User: The target is a DUF1877 family protein from Herbidospora. Its site mixes greasy side chains, which favor burial, with acidic loops, which favor water or a positive partner. How does a 71-residue minibinder serve both?

Target: MGVINAYVSVPADWLDAETPEPEPGFDIDKAGDELADLLADAPFDIIDGDRLTAAEVRASADYLAATPWESLAHDLPDDEADYVRDHYERLRAFFAHAAESGHAVVIVQS

Starting binder: QSMHERMYELALEIAARRGFPDLRDVEVTMYEKKGRERVRVSMPDERDPDLRRFLPVLAVLLMIIYQRLQQ

Expert: The binder's second helix covers the target's Val8, Trp14, Val106 and Val108, while its arginines meet the target's Asp27, Asp29 and Asp50. All structures and outcomes here are model predictions, so experiments could disagree. Each trial is compared with the reference, the best design so far.

User: Is changing the binder's Met63 to Ala expected to increase affinity?

Expert: No, little change is expected, and the reference stays. Met63, on the second helix, rests against the target's Trp14 and Val106. Alanine loses both and only grazes the target's Arg51, so methionine's packing appears dispensable.

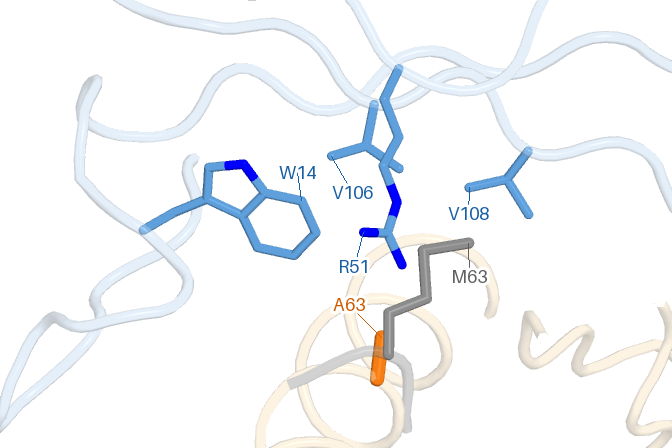
Met63 to Ala near the target's Trp14, Arg51, Val106 and Val108, with the old side chain gray, the new orange and target residues blue. The close-ups each come from a single predicted structure, whose polar contacts are dashed; the text goes by what most predictions agree on, which may be fewer bonds.

User: Does the Ala59 to Arg variant hold on more tightly?

Expert: Seemingly not; its predicted grip loosens, so Ala59 stays. Both residues reach from the second helix to the target's Val108, but a long, charged side chain probably suits that nonpolar spot poorly. The binder's Arg53 also leaves the target's Pro24.

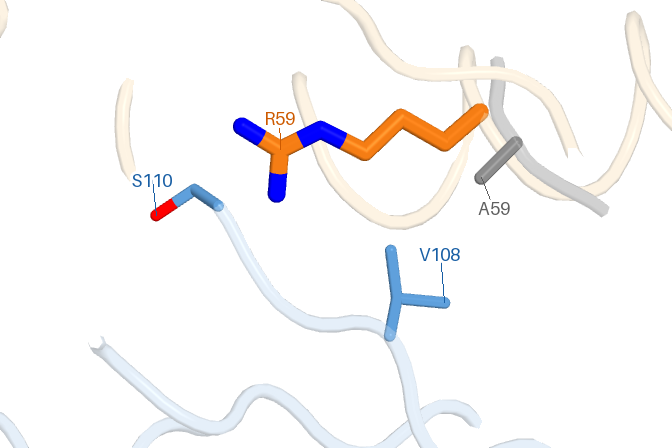
Ala59 to Arg, with the target's Val108 and Ser110.

User: Does Phe54 to Trp bind more tightly than the reference?

Expert: No, about as tightly in the model, so it is not kept. Either ring, on the second helix, lies against the target's Pro24, and the larger one finds no new partner.

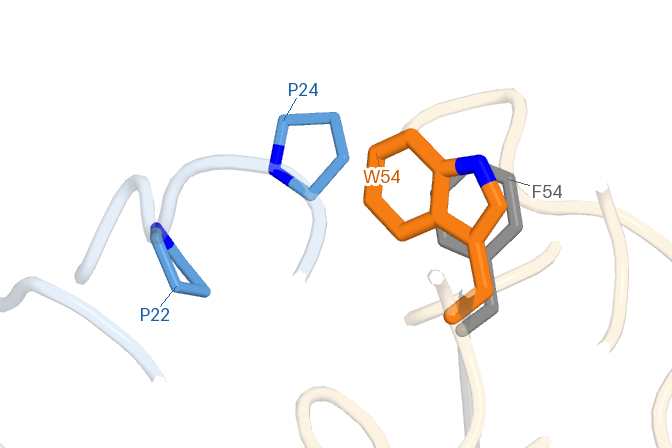
Phe54 to Trp, with the target's Pro22 and Pro24.

User: Determine whether binding rises after changing Arg52 to Lys.

Expert: Predicted binding stays flat, and Arg52 remains. This second-helix arginine touches the target's Ile4 and forms salt bridges with its Asp27 and Asp29. Lysine keeps the charge but no steady contact. New contacts from the binder's Ile14 and Arg18 to the target's Thr19 and Glu21 may compensate.

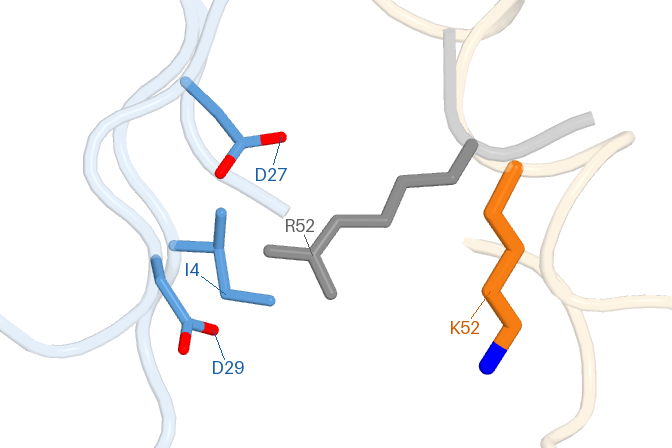
Arg52 to Lys, with the target's Ile4, Asp27 and Asp29.

User: Suppose someone changes Arg36 to Asn. Would that be an upgrade?

Expert: No, a large predicted downgrade, so it is dropped. Arg36, on the binder's second strand, lies against the target's Asp50 and pairs with its charge. With the shorter, neutral asparagine, the model cannot place the binder confidently, suggesting that this salt bridge is an anchor.

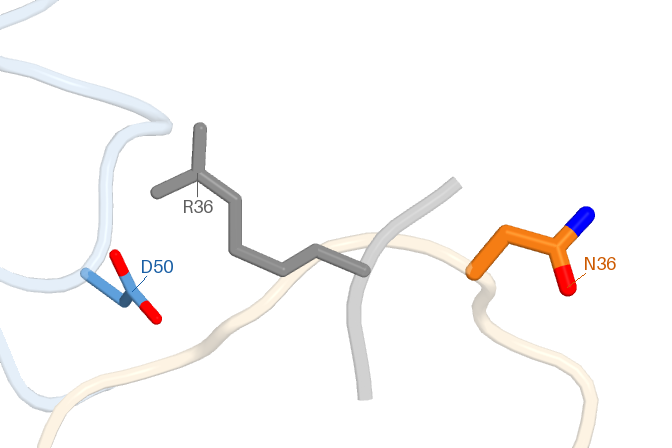
Arg36 to Asn, overlaid on the reference pose, with the target's Asp50.

User: Is Val41 to Ser expected to increase affinity?

Expert: No, a large decrease is expected, with no reliable binding position, so Val41 stays. It only brushes the target's Gln109 and Ser110, which hardly explains the loss. Valine favors strands and may support the binder's second strand better than polar serine does.

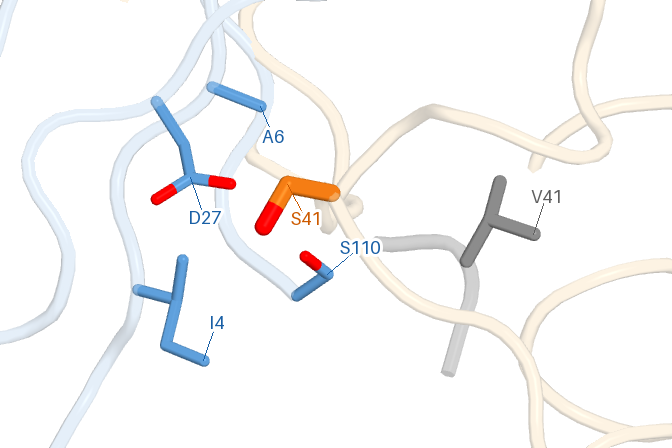
Val41 to Ser, overlaid on the reference pose, with the target's Ile4, Ala6, Asp27 and Ser110.

User: Does the Arg38 to Pro variant hold on more tightly?

Expert: Seemingly not; its modelled grip loosens greatly and its placement becomes uncertain, so it is discarded. Arg38 leans on the target's Asp50. Proline removes both the charge and a backbone hydrogen-bond donor, possibly distorting the second strand.

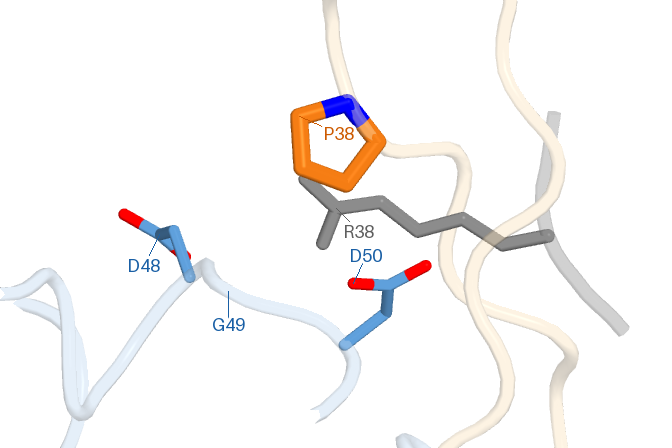
Arg38 to Pro, overlaid on the reference pose, with the target's Asp48, Gly49 and Asp50.

User: Does Phe54 to Ala bind more tightly than the reference?

Expert: No, predicted binding is similar, and Phe54 stays. Alanine loses the target's Pro24, and the binder's Arg53 loses Pro24 and Gly25, while its Glu46 gains the target's Ile4 and Lys30 but nears the like-charged Asp29. With tryptophan also neutral, position 54 appears tolerant.

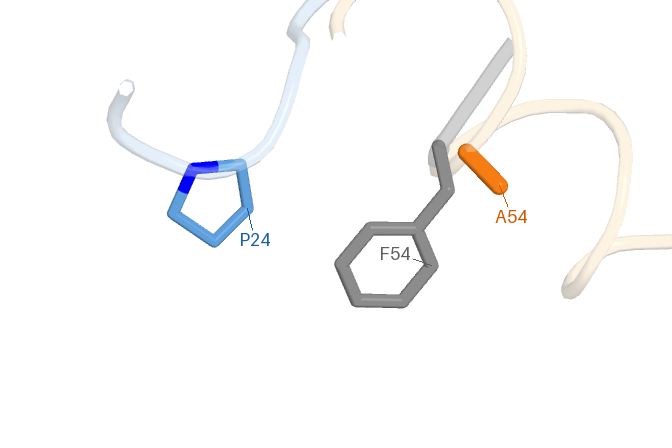
Phe54 to Ala, with the target's Pro24.

User: Determine whether binding rises after changing Met63 to Leu.

Expert: Yes, predicted binding rises, and this becomes the reference. Leucine keeps the target's Trp14 but gives up Val106. Since alanine made little difference, the gain may come from leucine fitting against the tryptophan ring with less flexibility than methionine.

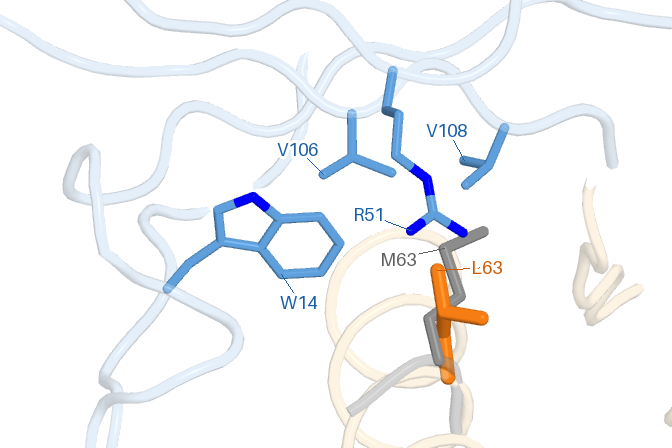
Met63 to Leu, with the target's Trp14, Arg51, Val106 and Val108.

User: Suppose someone changes Arg53 to Tyr. Would that be an upgrade?

Expert: No, a large computed downgrade, and it is dropped. In the reference, this second-helix residue makes a backbone-to-backbone hydrogen bond with the target's Gly25. Tyrosine yields no dependable complex, perhaps because its rigid ring obstructs that close approach.

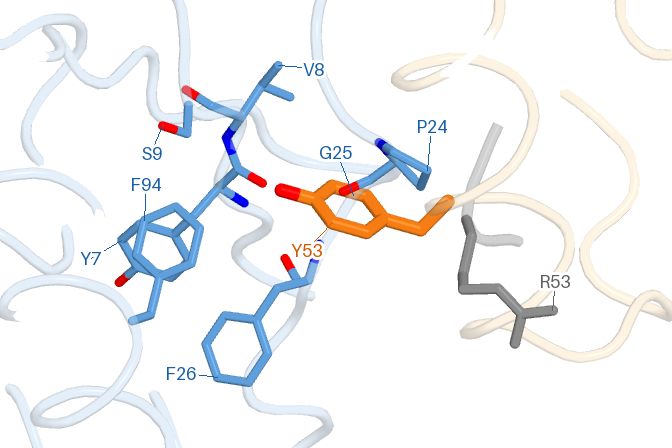
Arg53 to Tyr, overlaid on the reference pose, with target residues including Pro24, Gly25 and Phe26.

User: Is Pro56 to Gln expected to increase affinity?

Expert: No, a decrease is expected, so Pro56 stays. From the second helix, it touches the target's Ala6 and Val108. Glutamine keeps both, reaches Gly25, and hydrogen-bonds to Asp27 and the Phe26 backbone. However, hydrogen bonds from the binder's Arg53 to Gly25 and its Tyr31 to the target's Gln109 disappear, which may outweigh the additions.

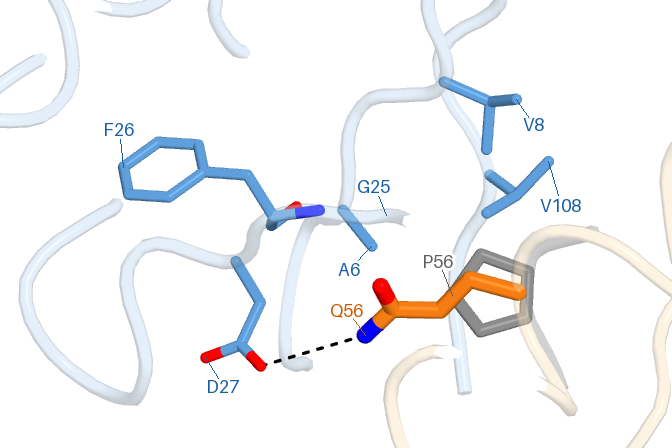
Pro56 to Gln, with the target's Ala6, Val8, Gly25, Phe26, Asp27 and Val108.

User: Does the Val60 to Ile variant hold on more tightly?

Expert: Seemingly not; its predicted grip loosens, and Val60 remains. This second-helix valine nestles among the target's Val8, Trp14 and Val106. Isoleucine adds the target's Pro22, but the binder's Tyr31 loses its hydrogen bond to Gln109. The extra carbon may nudge the binder out of a snug fit.

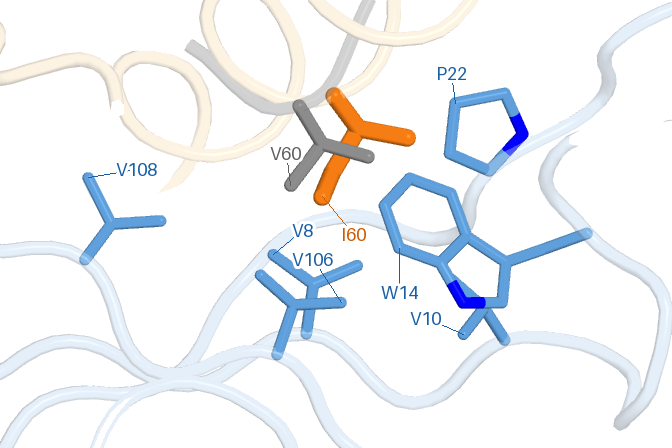
Val60 to Ile, with the target's Val8, Val10, Trp14, Pro22, Val106 and Val108.

User: Does Arg53 to Met bind more tightly than the reference?

Expert: No, far less tightly in the prediction, so it is not kept. Where arginine allows the backbone bond to the target's Gly25, methionine leaves the binder without a convincing position. Methionine is flexible, so rigidity alone cannot explain the trouble here.

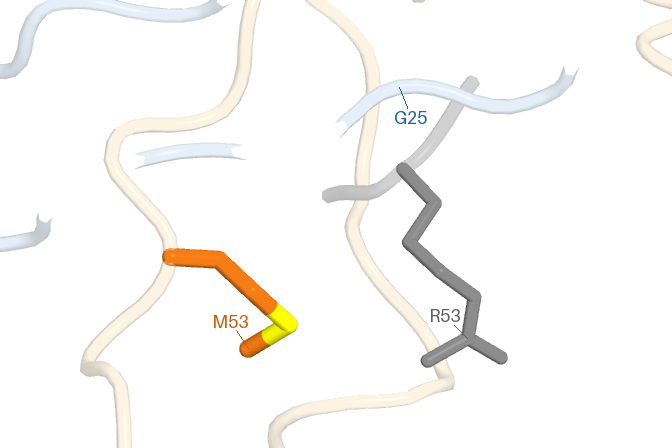
Arg53 to Met, overlaid on the reference pose, with the target's Gly25.

User: Determine whether binding rises after changing Arg53 to Gly.

Expert: Yes, computed binding rises, and Gly53 joins Leu63 in the reference. The backbone bond to the target's Gly25 survives, and the binder's Pro56 shifts from the target's Val108 to Gly25. Having no side chain may ease the backbones together. Arginine is perhaps tolerated because its charged tip favors water, unlike the greasier tyrosine and methionine.

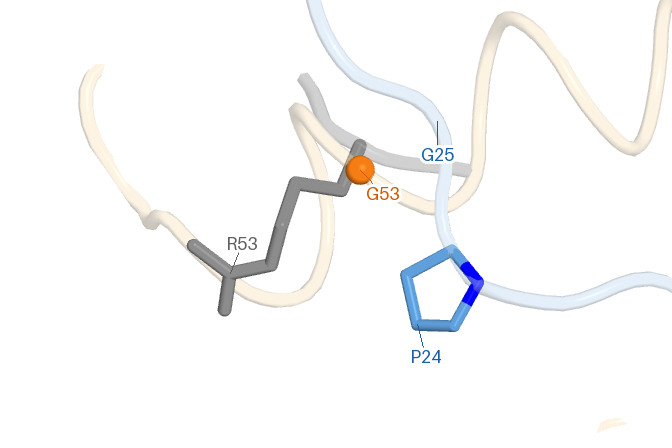
Arg53 to Gly, with the target's Pro24 and Gly25.

User: Suppose someone changes Glu46 to Val. Would that be an upgrade?

Expert: Yes, a predicted upgrade, and Val46 enters the reference. Neither residue in this binder loop touches the target steadily, so contacts do not explain it. Removing a negative charge might help against an acidic target.

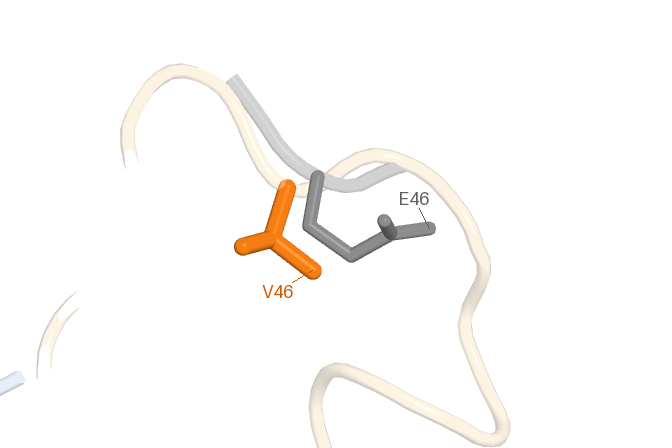
Glu46 to Val, with no target residue close enough to draw.

User: Is Met43 to Lys expected to increase affinity?

Expert: No, a large decrease is expected, with no trustworthy placement, so Met43 stays. This loop residue has no steady target contact to account for the loss. It may support the binder's own fold in a way that charged lysine cannot.

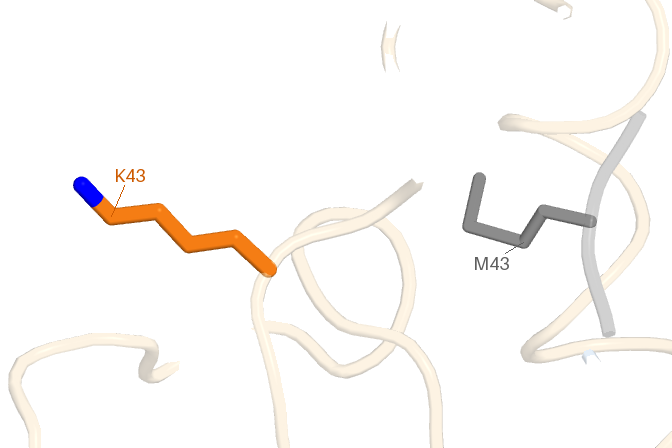
Met43 to Lys, overlaid on the reference pose, with no target residue close enough to draw.

User: Which design is best overall?

Expert: The one combining Met63 to Leu, Arg53 to Gly and Glu46 to Val. It is predicted to bind far better than the start, with a confidently modelled interface.

Final binder: QSMHERMYELALEIAARRGFPDLRDVEVTMYEKKGRERVRVSMPDVRDPDLRGFLPVLAVLLLIIYQRLQQ

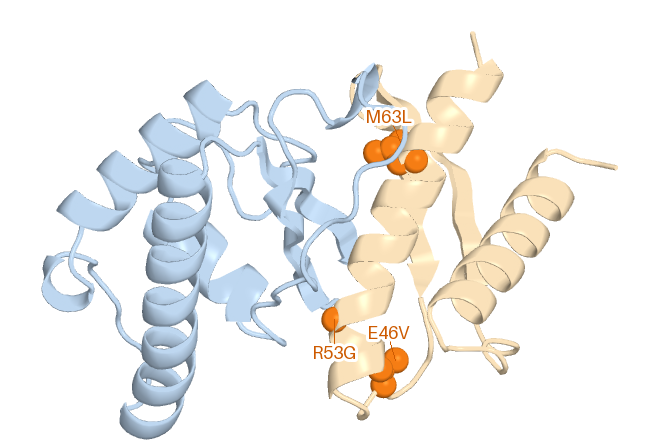
The whole final complex, with the target pale blue, the binder pale orange and side chains differing from the start as orange spheres.

User: What does this target want from a binder?

Expert: The predictions favor a closely fitted nonpolar helix face: Pro56 against the target's Ala6 and Gly25, Val57 against Pro22 and Pro24, small Ala59 against Val108, Val60 among Val8, Trp14 and Val106, and Leu63 and Ile64 on Trp14. Glycine suits binder position 53, where the backbone bonds to the target's Gly25.

They also favor the binder's Arg36 and Arg38 beside the target's Asp50. Its Arg52 pairs with Asp27 and Asp29 but tolerates lysine, and position 54 accepts small or large nonpolar residues. In the binder's loop, valine is preferred to glutamate at 46.

The predictions argue against larger residues at binder positions 56, 59 and 60, tyrosine or methionine at 53, and proline in the second strand. They also disfavor polar replacements for Val41 and Met43, which seem to matter despite scant contact with the target.